# Swapping side chains on a minibinder for 8-oxo-dGTP diphosphatase

The starting design is a 68-residue minibinder that lays its first strand alongside a strand of its target, 8-oxo-dGTP diphosphatase from Rhodobacterales.

Target: MNFRGAKIILFLGDDLLILRRDHTEGIPWPGYLDFPGGAREPGETGMECALRETIEEVGLDLGPEALSWELFYDGLWYFAAHLPASRVDDVVWGGEGEGWMMMSPEEFIAREDAIPHFRSVLRDYMDARDAR

Starting binder: MISILIKKELAEELAKKLGEYGRVEVRPSSEGDGMVLAEVEQFDDSFREKIDEVIEEYAESYEEEEEQ

Backbone hydrogen bonds join that strand to target E70 and F72. The binder's second helix covers target F72 and W77, while its loop at positions 29 to 31 meets the target helix carrying S120, R123 and D124.

All structures and outcomes here are computed predictions, plausible but untested by experiment. Each variant is made from the parent sequence, the best design so far. Residues belong to the binder unless marked as the target's.

## E56H

E56, in the second helix, touches target N2, F3 and F72 and hydrogen-bonds to target W77 and the N2 backbone. What does histidine do here?

Result: Predicted affinity is about the same, and the parent sequence stays. H56 gives up target N2 but keeps the aromatic contacts, while E60 reaches target M1, possibly compensating.

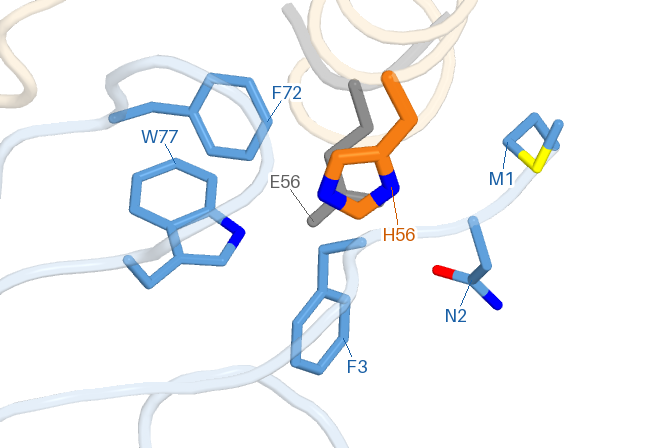
E56H, with the old side chain gray, the new one orange, and target M1, N2, F3, F72 and W77 blue. Each close-up shows one of several predicted models, with close polar atoms joined by dashes; the discussion ignores those that don't recur across predictions.

## R48Y and A59R

R48, in the second helix, forms a salt bridge with target E70, and loop residue A59 rests against target F72. What happens with tyrosine and arginine, respectively?

Result: The variant scores far below the parent sequence and is dropped. It cannot be placed reliably on the target. Losing the salt bridge or crowding target F72 could be responsible, but neither swap is isolated.

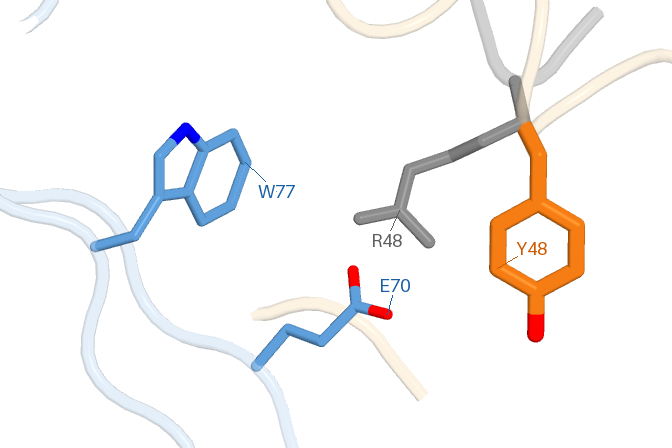
R48Y beside target E70 and W77.

## L5I and E63I

L5 pairs with the backbone of target F72 and touches target Y73. Loop residue E63 makes a salt bridge with target R4 but lies near the negative target D74. How do two isoleucines fare?

Result: Predicted affinity is higher, and both swaps enter the parent sequence. I5 adds contact with target L71, I63 rests against target D74, and E31 gains a hydrogen bond to target Y73. Isoleucine's preference for strands and relief of charge repulsion may each contribute.

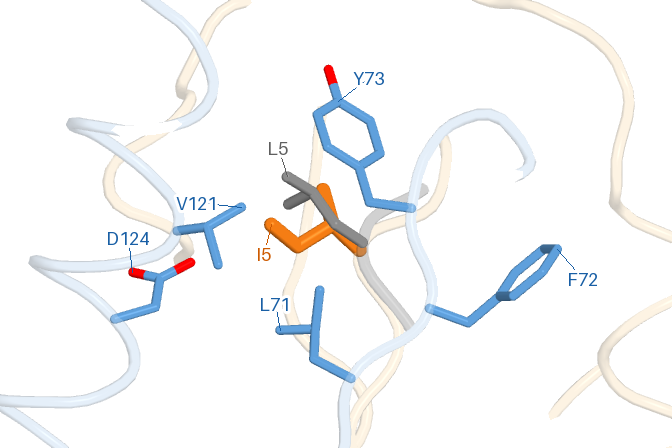
L5I among target L71, F72, Y73, V121 and D124.

## E67N

E67, near the binder's end, only grazes target R4. Does a neutral asparagine matter?

Result: The variant scores about level and is not kept. N67 has no lasting contact, and I63 leaves target D74, suggesting that these tail contacts contribute little.

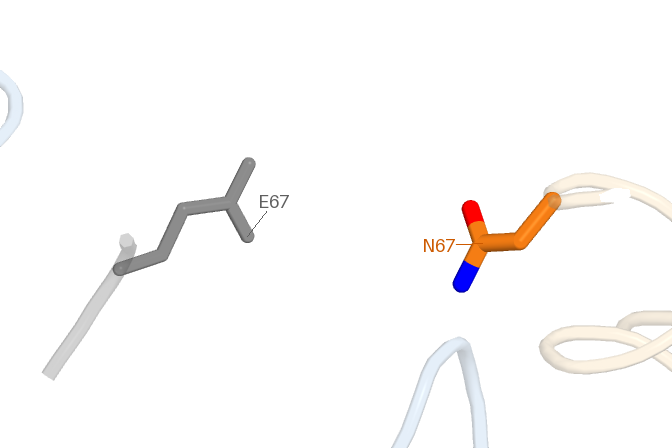
E67N, with the old binder overlaid on the new pose and no target residue near enough to draw.

## E56I

In this parent sequence, E56 touches target M1, F3 and F72 and hydrogen-bonds to target W77. What if it becomes isoleucine?

Result: Expected affinity hardly changes, so E56 remains. I56 lies against target M1, N2 and F72. The hydrogen bond seems dispensable when nonpolar contact takes its place.

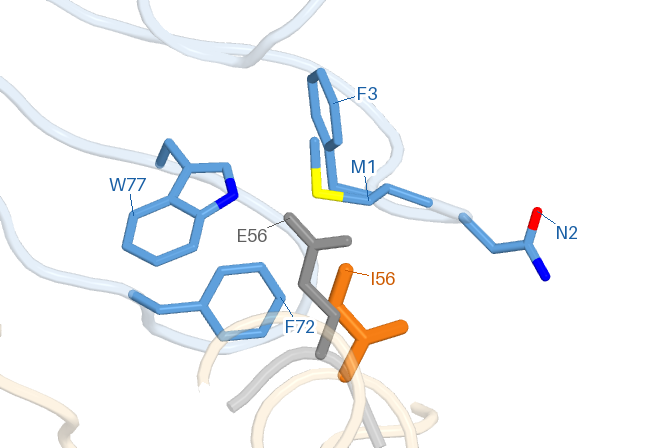
E56I with target M1, N2, F3, F72 and W77.

## I4F

I4, in the first strand, makes only glancing contact with target L71 and F72. How does a larger, aromatic side chain fare?

Result: This is a poorer predicted binder, and I4 stays. F4 reaches target F72, but the binder shifts, separating R48, D52 and I55 from target E70, W77 and F72, respectively. The ring probably pries the second helix away.

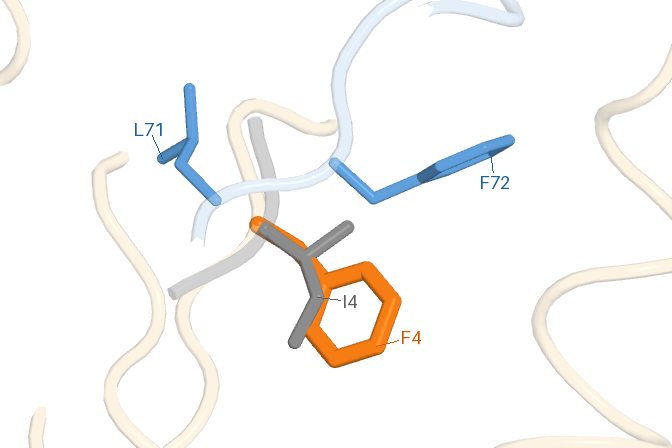
I4F next to target L71 and F72.

## I2L and S30A

I2, in the first strand, touches target W77. S30 touches target R123 and hydrogen-bonds to target D124 through both side chain and backbone. What follows from leucine at 2 and alanine at 30?

Result: Predicted binding is essentially unchanged, and neither swap is adopted. A30 keeps the backbone bond, L2 adds contact with target E70, and binder M1 pairs with that residue's backbone. Either the S30 hydroxyl matters little or these gains offset its loss.

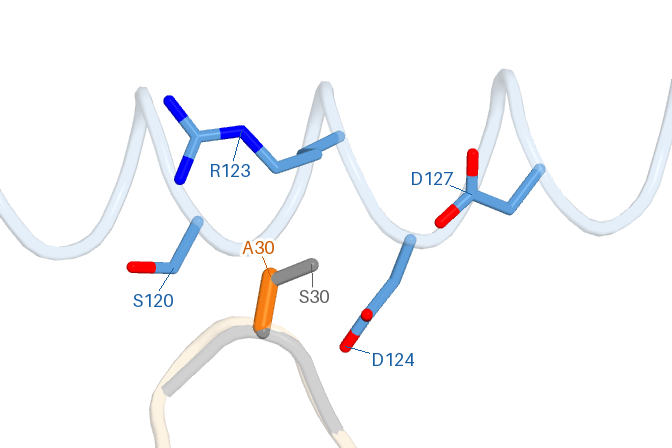
S30A facing target S120, R123, D124 and D127.

## D52I

D52, in the second helix, lies against target W77. What does exchanging its carboxylate for hydrocarbon do?

Result: The swap is expected to enhance affinity and joins the parent sequence. I52 touches the same tryptophan, while I2 gains contact with target E70 and I4 with target F72, although E56 and I63 each lose a contact. An indole ring likely suits a nonpolar neighbour better than a charge that must shed water.

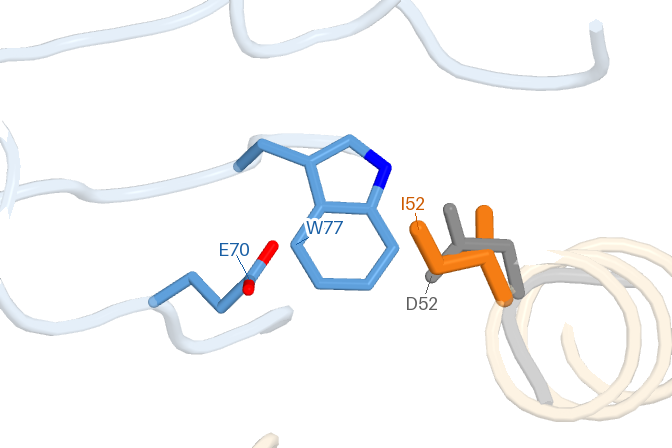
D52I near target E70 and W77.

## E31R and E56D

E31 touches and hydrogen-bonds to target Y73 and S120, as E56 does with target N2 and W77. What if the first reverses its charge and the second is shortened?

Result: Predicted affinity is much lower, and both glutamates stay. R31 holds target Y73 but loses S120, while D56 meets target M1 and N2 but loses W77. Either loss could matter, as could a positive charge near target R123.

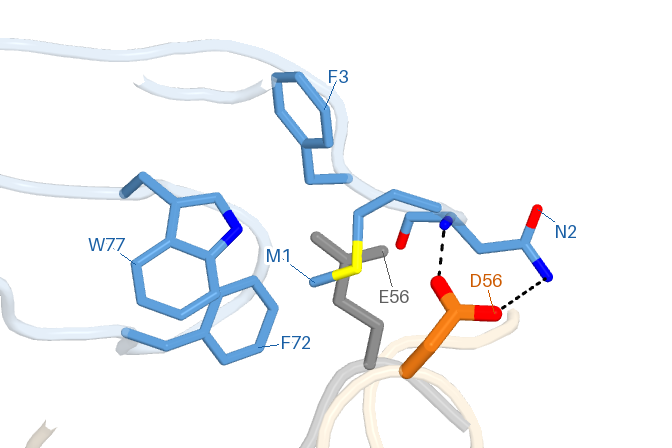
E56D amid target M1, N2, F3, F72 and W77.

## E31L and E56F

Take the same glutamates, E31 on target Y73 and S120 and E56 on target N2 and W77. What if both become hydrophobic?

Result: The pair scores about even with the parent sequence, which stands. L31 touches target Y73, H117 and S120, and F56 touches target N2, F3, F72 and W77. Broader packing plausibly balances the lost hydrogen bonds.

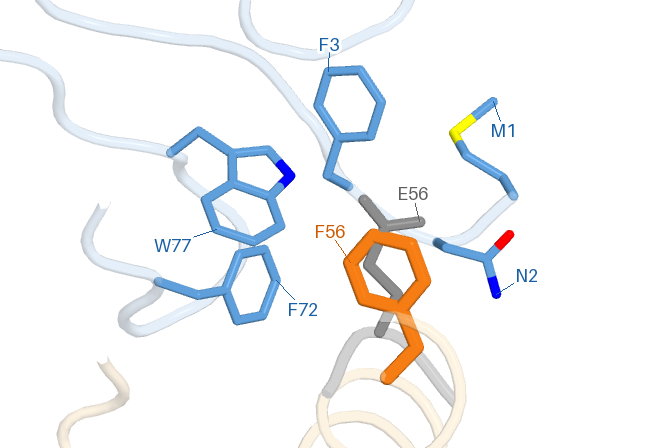
E56F against target M1, N2, F3, F72 and W77.

## E31L

What does leucine do alone, replacing the glutamate that hydrogen-bonds to target Y73 and S120?

Result: Predicted affinity is again similar, and E31 is retained. L31 covers both residues and target H117, suggesting that packing can stand in for polar bonds here. Comparison with the previous variant implies that E56F is also roughly neutral.

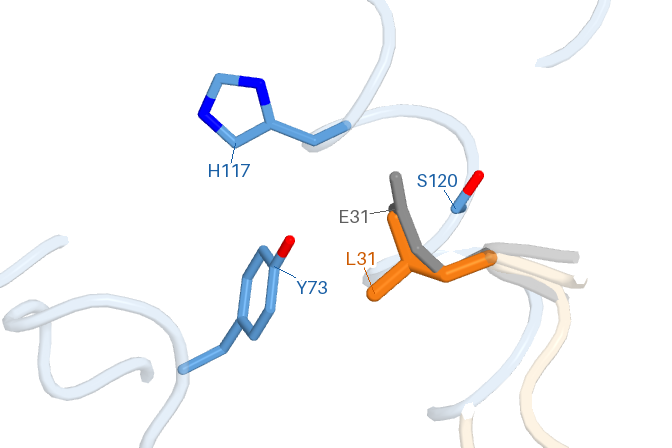
E31L with target Y73, H117 and S120.

## I2H and S30R

I2 rests on target E70 and W77, while S30 sits against target S120 and R123 and bonds to target D124. How do histidine at 2 and arginine at 30 compare?

Result: The variant is predicted to bind far worse and is discarded. No dependable binding arrangement emerges, so contacts cannot tell us why. Arginine may crowd the target helix and repel target R123, or histidine may be too polar for its site.

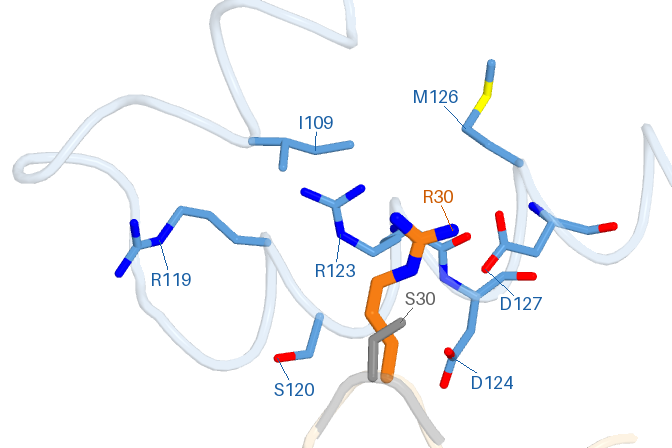
S30R, overlaid on the earlier design's pose, with nearby target residues including R119, S120, R123, D124 and D127.

## I2L

I2 touches target E70 and W77. Does moving its branch point, with leucine as the only swap, make a difference?

Result: Modelled affinity holds steady, and the parent sequence is unchanged. L2 touches the same residues, so the two isomers appear interchangeable.

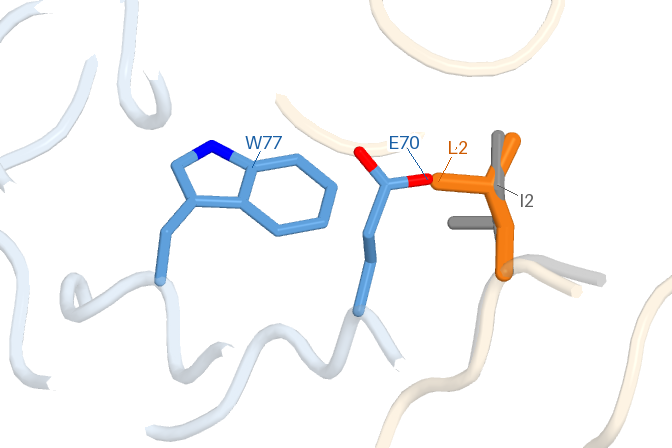
I2L beside target E70 and W77.

## E31G

E31 lies across target Y73 and S120, bonding to both. What happens with no side chain at all?

Result: The swap is expected to reduce affinity and is rejected. G31 merely brushes target S120, and I2 loses target E70. Since leucine is tolerated, the likely cost is lost packing or a floppier loop, rather than lost charge.

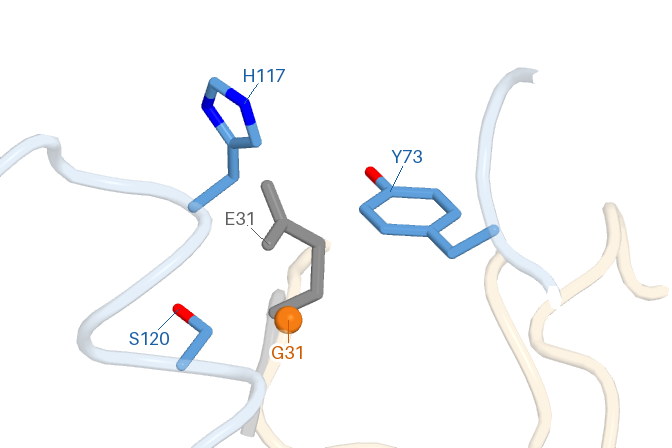
E31G near target Y73, H117 and S120.

## S29G

S29, in the same loop, hydrogen-bonds to target D124. What does glycine do at this position?

Result: It makes a much poorer predicted binder, so S29 stays. G29 has no stable contact, and S30 loses both its packing against target S120 and R123 and its backbone bond to target D124. The serine probably holds this loop in place.

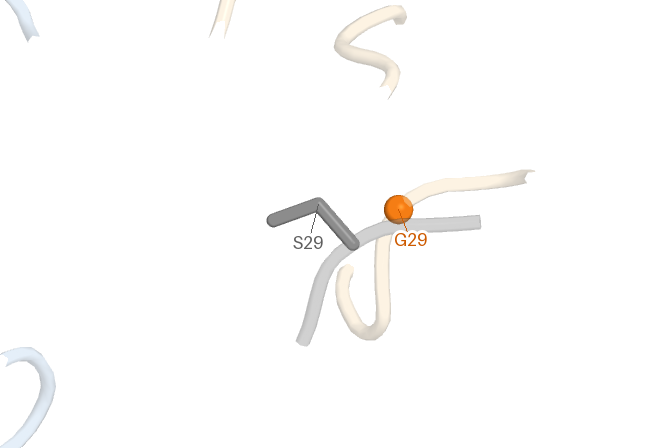
S29G, with the old binder superimposed on the new pose and no target residue within drawing range.

## I2L and A11V

I2 contacts target E70 and W77, whereas A11, in the first helix, has no persistent target contact. What comes of combining leucine at 2 with valine at 11?

Result: The variant scores above the parent sequence and replaces it. L2 keeps the same partners, and V11 stays off the interface. The binder shifts, with E56 gaining target F72 and E60 leaving target N2. Because I2L alone is neutral, valine seems to matter, by itself or with leucine. The contacts do not explain how, though it may alter the binder's internal packing.

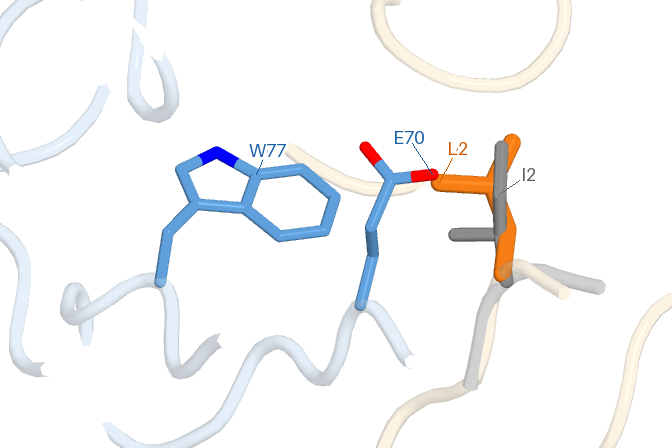
I2L with target E70 and W77.

## What this target wants

The best design carries I2L, L5I, A11V, D52I and E63I. Its predicted affinity is far higher than the starting design's, and its interface is modelled with confidence.

Final binder: MLSIIIKKELVEELAKKLGEYGRVEVRPSSEGDGMVLAEVEQFDDSFREKIIEVIEEYAESYIEEEEQ

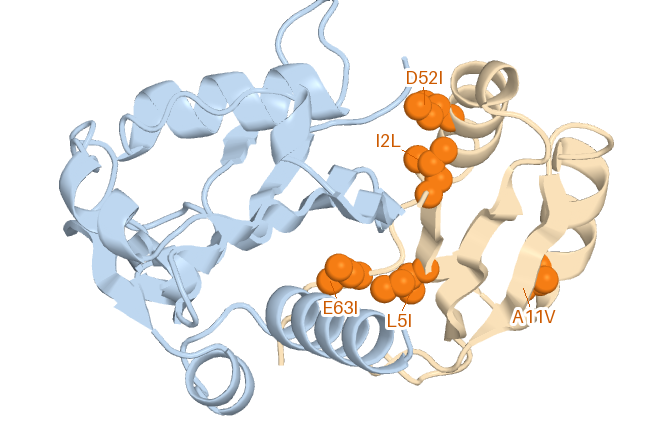
The final complex, with the target pale blue, the binder pale orange and side chains that differ from the start as orange spheres.

The predictions favor a first strand that pairs with target E70 and F72 through the backbone at positions 3 and 5, with aliphatic side chains at 2, 4 and 5. In the second helix, they favor a nonpolar residue at 52 against target W77. Position 56 is permissive, accepting glutamate, histidine, isoleucine or phenylalanine.

In the loop, they favor serine at 29 to hydrogen-bond with target D124, and a side chain at 31, such as glutamate or leucine, that spans target Y73 and S120. Isoleucines at 5 and 63 are supported only as a pair, and valine at 11 only alongside L2.

The predictions argue against glycine at 29 or 31 and a bulky ring at 4. They also disfavor R48Y with A59R, E31R with E56D, and I2H with S30R, although the blame within each pair remains unresolved.